The binder covered a patch of helix, strand and loop residues on the tRNA-uridine aminocarboxypropyltransferase from Bowmanella, a surface that mixed aromatic, aliphatic and charged side chains. All structures and binding outcomes were computed predictions rather than measurements.

Target sequence: MQKQHNRTKVVILQHPSEVKVAKSTVRLLAMTLNKLDIYVGESAGDFTQVRELCEANPGQVGVLYPSAHSQPLEGQSTPRLQALATLVVLDGTWRKANKIWHCNPWLHTLSGWHFAMPPSSHYQRVAKRPDSLSTLEAVAYGLHTLENLPPEPMLALLHQRQQFLSGQRPD

Starting 72-residue minibinder: SLIRLLMFFMAKATPEFRREFAELQRRIAESDDDDDDDEAYEEIARLFRRYFRGTPPFRRLRRLIRRLRRQR

Predicted starting complex, target first:
Amino acid sequence: MQKQHNRTKVVILQHPSEVKVAKSTVRLLAMTLNKLDIYVGESAGDFTQVRELCEANPGQVGVLYPSAHSQPLEGQSTPRLQALATLVVLDGTWRKANKIWHCNPWLHTLSGWHFAMPPSSHYQRVAKRPDSLSTLEAVAYGLHTLENLPPEPMLALLHQRQQFLSGQRPD
Amino acid sequence: SLIRLLMFFMAKATPEFRREFAELQRRIAESDDDDDDDEAYEEIARLFRRYFRGTPPFRRLRRLIRRLRRQR
């Protein structure tokens, strides 16, 4: 499989409980994106390397997580989107992602982002999103919004894997 | 996903909702591990019910939370 060449680097902060999950979509992202880094941990001590990287590049790093200060990613000006060199994404159930968020105060200083609107019915059909719980889908939509990266290769791989396994988790 | 649905609600959020949501997130993060997942999900549902009762996204949120509780 040929990797897509994304401009915005994706950094996954993965909860340790997700490393052993056979259906984790982070592994599919590793197969499809050229610029992807994965860090496993929960507490601030687990993420020293990525924190230092983010602090060395002030204003160029964002985190995709709904928070009190987050702003919609959609509708931002092209210069603001292009200034974002790195997008941090938390991988885990909501509770586990929430734990990472609050155990790592340095994340709160990054530009916080969320999605402005649920996709329209038309977009949902075009995006072909069979599993709305996955980290892969959030990354695909985020990169599409940030740099117009086609989401279809990532989403197709997700669909093919789920069809092959047939034992996917219920939605 | 739950994160995606939460992002949808943030787009419509008032400052008051944002403050209450942040406080809820903090309380859940400070609670003892995993033993209180059902209560955490119910607290989320109660907060969102107060601000988004009767909306299709809220009904979807409720269904998703019930599914997540079965999978834990």

The starting design could not be placed reliably on the target. Each step mutated the parent sequence, meaning the best design up to that point, and only improvements were carried forward.

## Step 1: Ala11Ser/Arg26Thr

Under Ala11Ser/Arg26Thr, predicted binding to the target was essentially unaffected. Adding a hydroxyl to binder helix 1 and removing a positive charge from helix 2 left the binding mode unresolved.

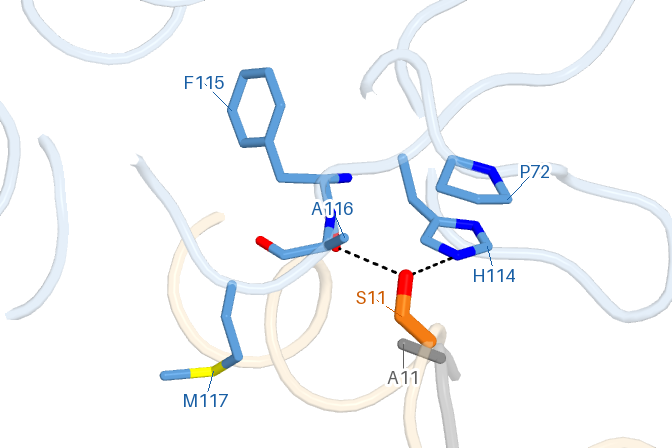
Ala11Ser near target His114, Phe115 and Ala116, with the old side chain gray, the new one orange and target residues blue. These views use one predicted model apiece and draw its polar contacts as dashes; some don't hold up in repeat predictions, and the text doesn't count them.

## Step 2: Asp32Ala

The binder carrying Asp32Ala roughly matched the parent sequence in predicted binding. One negative charge was removed from an acidic binder loop, and the placement remained uncertain.

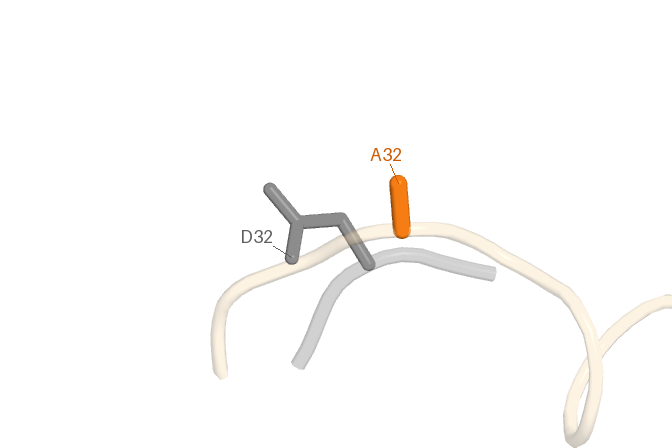
Asp32Ala, with no target residue near enough to be drawn.

## Step 3: Phe8Asp/Phe21Trp/Gln25Tyr/Ile28Met

Once Phe8Asp/Phe21Trp/Gln25Tyr/Ile28Met was introduced, the modeled interaction weakened. Binder helix 1 exchanged a ring for a charge, while helix 2 gained aromatic bulk. Neither design had a dependable pose, so contacts could not explain the decline.

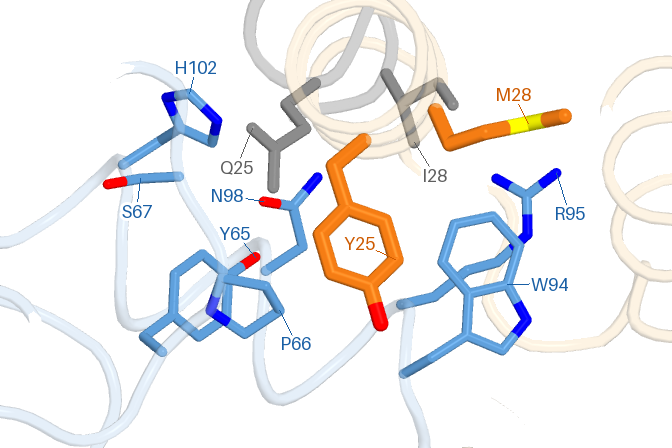
Gln25Tyr and Ile28Met near target Trp94, Arg95 and Asn98.

## Step 4: Lys12Leu

For Lys12Leu, the prediction was no appreciable difference. A hydrophobic side chain replaced a charged one in binder helix 1 without establishing a defined interface.

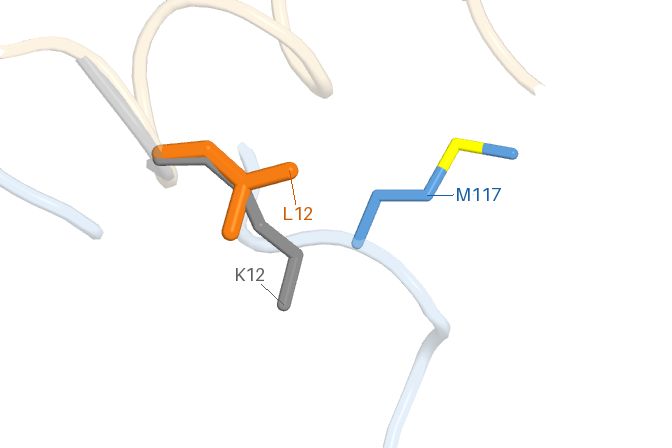
Lys12Leu near target Met117.

## Step 5: Phe8Leu/Ala11Gly

When Phe8Leu/Ala11Gly was applied, predicted binding stayed about flat. Both mutations reduced side-chain size in binder helix 1, and the binder still lacked a clear position on the target.

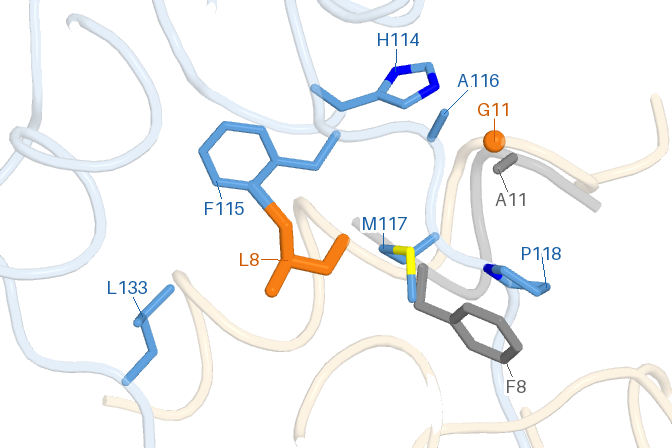
Phe8Leu and Ala11Gly near target Phe115, Ala116 and Leu133.

## Step 6: Phe21Val/Arg67Gly

Under Phe21Val/Arg67Gly, predicted binding was worse, and the starting design remained the parent sequence. Valine and glycine are relatively poor helix formers and may have destabilized binder helices 2 and 4, although no reliable contacts were available to interpret.

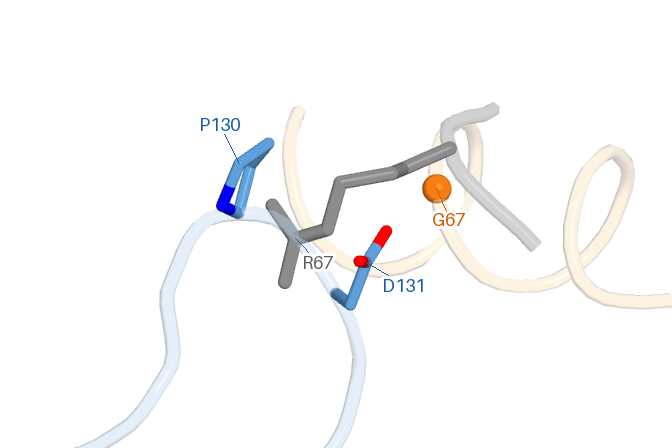
Arg67Gly near target Pro130 and Asp131, with the old binder superimposed on the new pose.

## Step 7: Gln25Met

The binder carrying Gln25Met far outperformed the parent sequence in predicted binding and replaced it. A well-defined pose appeared for the first time. Met25, in binder helix 2, packed against target Trp94 and Asn98 and formed a backbone hydrogen bond to that asparagine.

Because this was a single mutation, the gain could be assigned to it. Methionine is similar to glutamine in length and flexibility but has a nonpolar thioether in place of the amide. It probably suited the target's indole ring because it could cover that surface without burying a polar group.

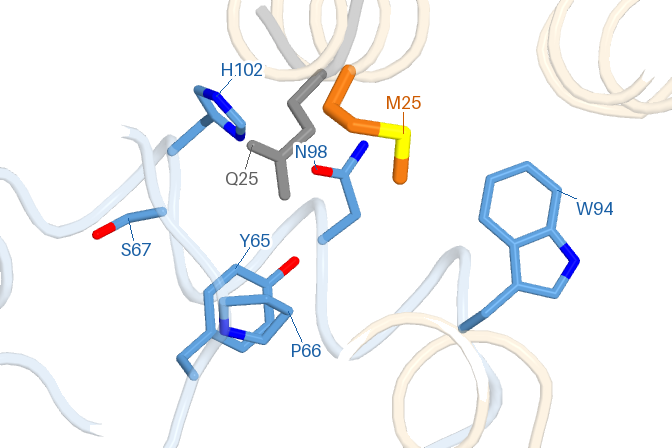
Gln25Met near target Trp94, Asn98 and His102.

## Step 8: Leu2Phe/Leu5Phe/Tyr41Ser/Arg60Tyr

Once Leu2Phe/Leu5Phe/Tyr41Ser/Arg60Tyr was introduced, the predicted interaction weakened, and the set was discarded. Tyr41 in binder helix 3 had both packed against and hydrogen-bonded to target Trp94, whereas the much shorter serine did neither. Binder position 2 still lay against that tryptophan as phenylalanine. Binder positions 5 and 60 lost only marginal contacts with target Asp131 and Pro130, respectively. Loss of the tyrosine was the most plausible cause, although it was not tested alone.

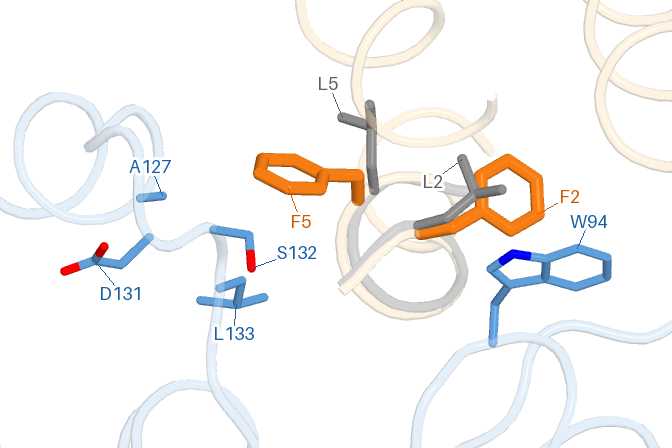
Leu2Phe and Leu5Phe near target Trp94, Asp131 and Leu133.

## Step 9: Arg4Met/Leu6Phe

For Arg4Met/Leu6Phe, the prediction was better binding, and both helix 1 mutations were kept. Binder Arg4 had hydrogen-bonded to the target's Leu90 backbone and Thr135 while resting against Leu133, Thr135 and Ala138. Methionine gave up those bonds and retained the packing with target Leu133 and Ala138. In such partly nonpolar surroundings, the hydrogen bonds may not have repaid the cost of stripping water from a charged group.

Binder Phe6 reached target Pro66, whereas leucine had made no lasting contact, and aromatic rings commonly stack well on proline. Elsewhere, binder Arg18 gained hydrogen bonds to the backbone of target Ser67 and Ala68. These contributions could not be separated.

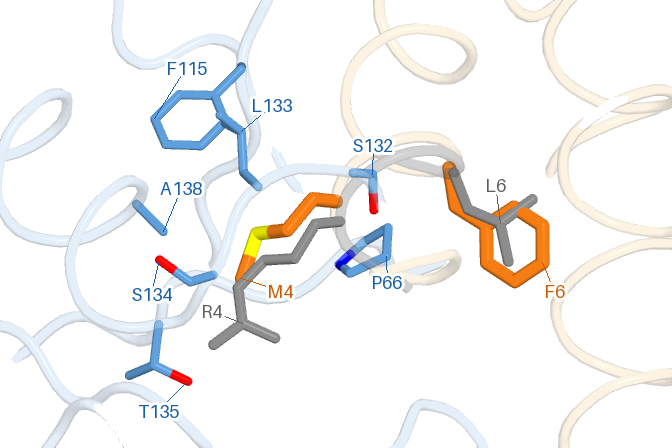
Arg4Met and Leu6Phe near target Pro66, Leu133, Thr135 and Ala138.

## Step 10: Leu5Phe/Ala45Leu

When Leu5Phe/Ala45Leu was applied, predicted binding went up, and the pair entered the parent sequence. Binder Phe5 only grazed target Asp131, and position 45 in helix 3 had no persistent target contact as either residue. However, the unmutated binder Met7 gained packing with target Tyr65 and a hydrogen bond between its backbone and that of target Phe115.

The larger side chains may have acted indirectly by adjusting how helix 1 was seated. Leu5Phe had also been part of the unfavorable set in step 8, so its own value remained uncertain.

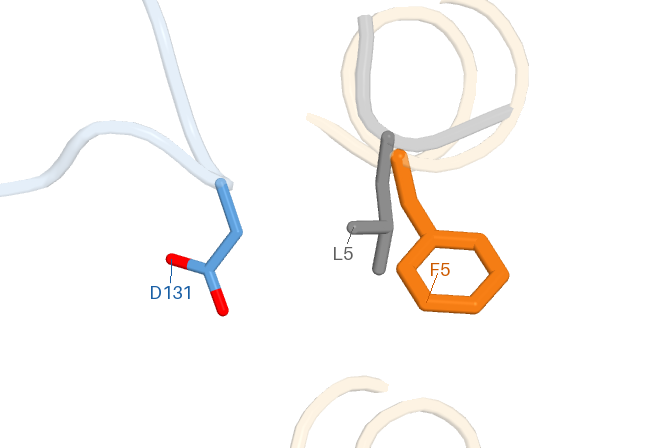
Leu5Phe near target Asp131.

## Step 11: Phe8Gln/Phe21Tyr/Ile28Val/Pro57Leu

Under Phe8Gln/Phe21Tyr/Ile28Val/Pro57Leu, predicted binding was better, and all four mutations were carried forward. Binder Phe8 had packed against target Phe115, Met117, Pro118, Pro119 and Leu133, whereas glutamine only brushed Phe115, Pro118 and Asp131. Binder Val28 kept the contact with target Trp94 but lost that with Arg95, and binder position 21 remained in marginal contact with target Pro66. The packing of binder Phe6 on that proline and the backbone bond from binder Met7 to target Phe115 both disappeared.

These losses did not explain the improvement. One possibility was that replacing proline, which lacks a backbone amide hydrogen, steadied binder helix 4 at a position outside the interface.

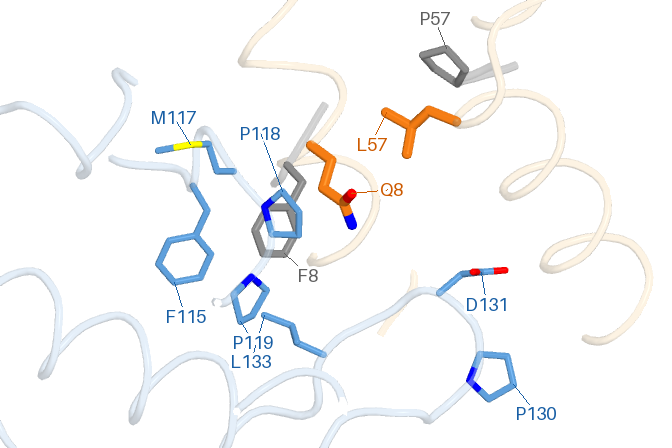
Phe8Gln and Pro57Leu, with target Phe115, Pro118, Pro130 and Asp131.

## Step 12: Phe5Tyr/Met10Gln/Ala11Trp/Arg67Glu

The binder carrying Phe5Tyr/Met10Gln/Ala11Trp/Arg67Glu fell far below the parent sequence in predicted binding. The helix 1 positions kept their target partners: Asp131 for position 5, Pro66 and His114 for position 10, and Ala116 for position 11. Binder position 67 remained without a stable contact.

The visible loss was at binder Arg18, which no longer hydrogen-bonded to the backbone of target Ser67 and Ala68. A bulky tryptophan in place of alanine may have shifted the binder, and glutamine may have suited the target's proline less well than methionine, but neither effect was isolated.

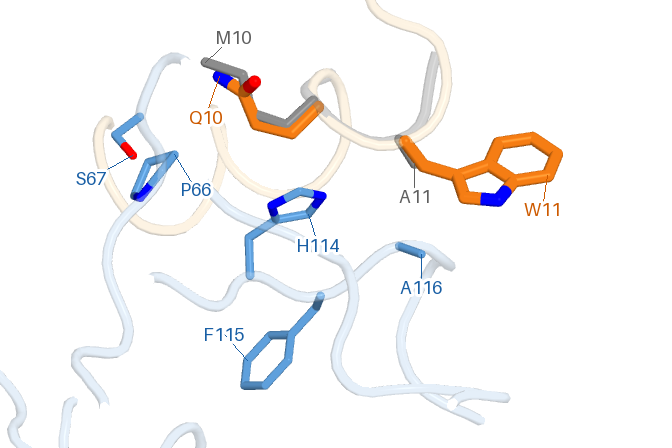
Met10Gln and Ala11Trp near target Pro66, His114 and Ala116.

## Step 13: Thr14Ser/Asp33Asn

Once Thr14Ser/Asp33Asn was introduced, the modeled interaction persisted almost unaltered, and the parent sequence was retained. Binder loop position 14 did not engage the target in either form. Binder Asp33 had formed a salt bridge with target Lys96 while lying near the like charge of target Glu42. Neutral asparagine lost both interactions and made a backbone hydrogen bond to target Arg95, so the gains and losses may have roughly canceled.

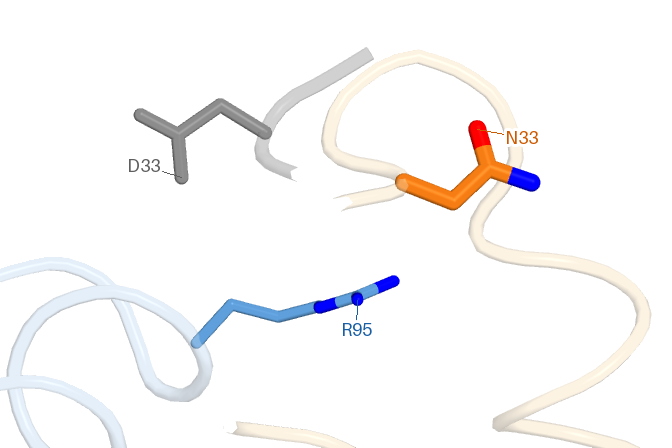
Asp33Asn near target Arg95, with the old binder superimposed on the new pose.

## Step 14: Phe5Leu/Arg62Glu

For Phe5Leu/Arg62Glu, the prediction was no clear difference, and neither mutation was kept. Restoring leucine at binder position 5 removed the packing against target Asp131, while the charge reversal in helix 4 lay outside the interface. Binder Phe6 regained target Pro66, and binder Arg60 hydrogen-bonded to the backbone of target Pro130. These contacts may have compensated, and the ring at position 5 appeared dispensable in this context.

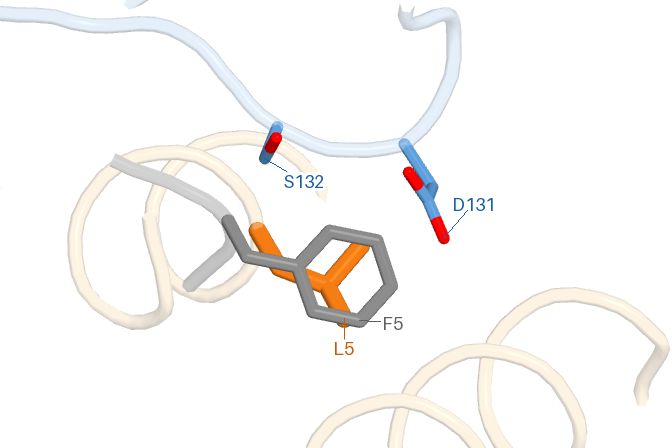
Phe5Leu near target Asp131 and Ser132.

## Step 15: Leu2Trp/Gln8His/Ala22Met/Met25Tyr

When Leu2Trp/Gln8His/Ala22Met/Met25Tyr was applied, predicted binding went down sharply, and the binder could no longer be placed with confidence. In the parent sequence, binder Leu2 and Met25 had both lain against target Trp94, while binder Gln8 and Ala22 made only light contacts, the latter with target Ala68.

Large rings at positions 2 and 25 may have crowded the target's tryptophan. Tyrosine at position 25 had also accompanied a decline in step 3, consistent with a preference for a slender, flexible side chain, although other mutations were present both times.

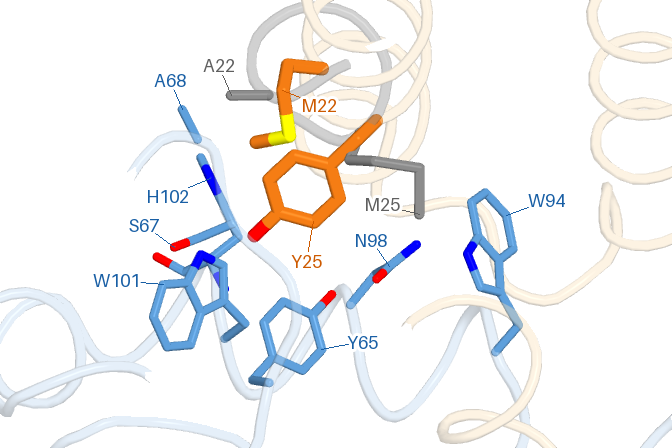
Met25Tyr and Ala22Met near target Ala68, Trp94, Asn98 and His102.

## Step 16: Tyr21Ala/Ala40Leu

Under Tyr21Ala/Ala40Leu, predicted binding was far worse. Ala40 in binder helix 3 had sat directly against target Trp94, but leucine only skimmed target Arg95. Binder Tyr41 lost its hydrogen bond to the tryptophan and binder Ile44 lost its packing there, suggesting that the larger residue displaced the helix.

Truncating binder Tyr21 removed a slight contact with target Pro66 and could also have loosened the binder's own fold. In addition, binder Arg18 lost its bond to target Ser67, and binder Arg67 approached the like charge of target Arg129. Either mutation could have contributed.

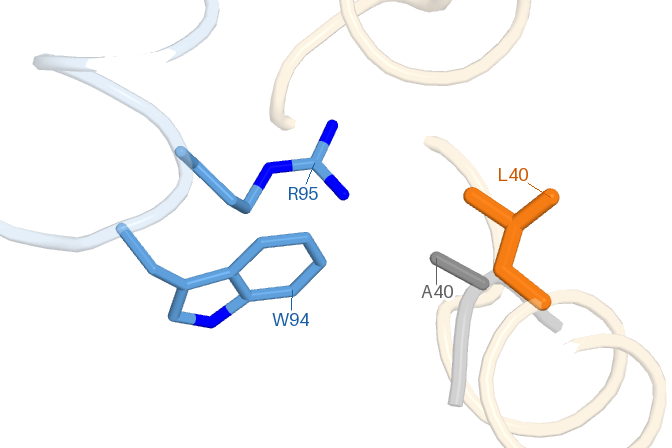
Ala40Leu near target Trp94 and Arg95.

## Step 17: Arg72Gln

The binder carrying Arg72Gln was about level with the parent sequence in predicted binding and was not adopted. This C-terminal residue made no sustained target contact in either form, which probably explained why its charge mattered little.

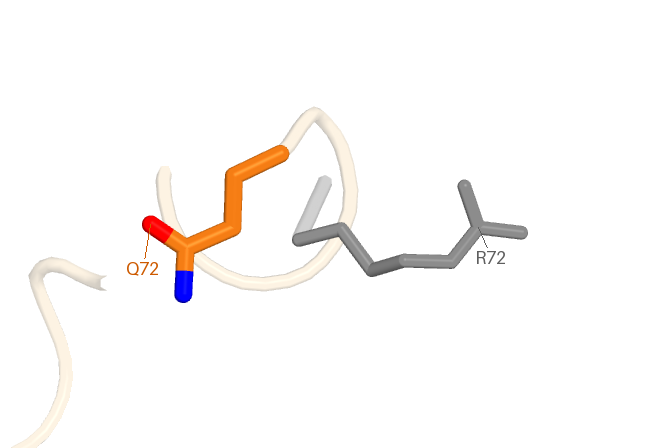
Arg72Gln, with no target residue within drawing distance.

## Step 18: Ser1Gly/Met7Val

Once Ser1Gly/Met7Val was introduced, the predicted interaction weakened greatly. Binder Gly1 preserved the backbone pairing with target Leu133 and added a backbone hydrogen bond to target Ser132. Met7 in binder helix 1 had spanned target Leu64, Tyr65, Pro66, His114 and Phe115, but the short, branched valine no longer reached the first two.

Binder Arg18 exchanged its bonds to the backbone of target Ser67 and Ala68 for one to His114, and binder Tyr21 settled against target Pro66. The lost reach at position 7 was the likelier cause, although added flexibility from glycine could not be excluded.

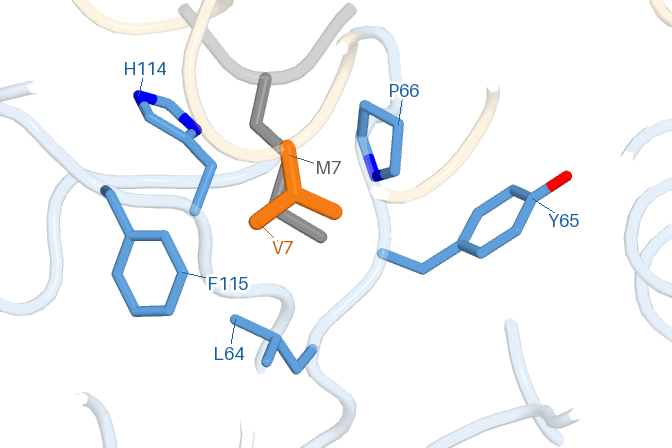
Met7Val near target Leu64, Tyr65, Pro66, His114 and Phe115.

## The resulting design and the target's preferences

The best design was the one obtained in step 11, which carried Arg4Met/Leu5Phe/Leu6Phe/Phe8Gln/Phe21Tyr/Gln25Met/Ile28Val/Ala45Leu/Pro57Leu. It had a confidently modeled interface and was predicted to bind far better than the starting design.

Final sequence: SLIMFFMQFMAKATPEFRREYAELMRRVAESDDDDDDDEAYEEILRLFRRYFRGTPLFRRLRRLIRRLRRQR

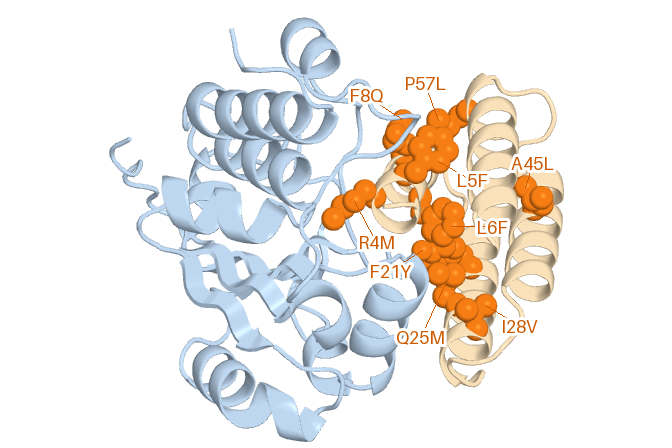
The whole final complex, with the target pale blue, the binder pale orange and side chains that differ from the start as orange spheres.

The predictions favored a closely fitted, mostly nonpolar enclosure of target Trp94, formed by binder Leu2, Ile3, Met25, Val28, Ala40, Tyr41 and Ile44. Flexible methionine at position 25 had the strongest support, as the only gain traced to a single mutation. Combined mutations suggested a small residue at position 40 and a hydrogen-bonding aromatic at position 41.

Along binder helix 1, the models favored long, unbranched hydrophobic side chains: Met4 against target Leu133 and Ala138, Met7 reaching target Leu64 and Tyr65, and Met10 against target Pro66 and His114. A small Ala11 on the same helix faced target Ala116. Among polar contacts, binder Arg18 hydrogen-bonded to the backbone of target Ser67, Ala68 and Ser70, and every large decline that retained a pose disrupted part of this network. Binder Asp33 and Asp37 formed salt bridges with target Lys96 and Arg95, respectively, although the former appeared replaceable.

The predictions argued against added bulk at binder positions 2, 11, 25 and 40, shortened side chains at 7, 21 and 41, and a polar residue at 10, with the caveat that each of these was tested only alongside other mutations.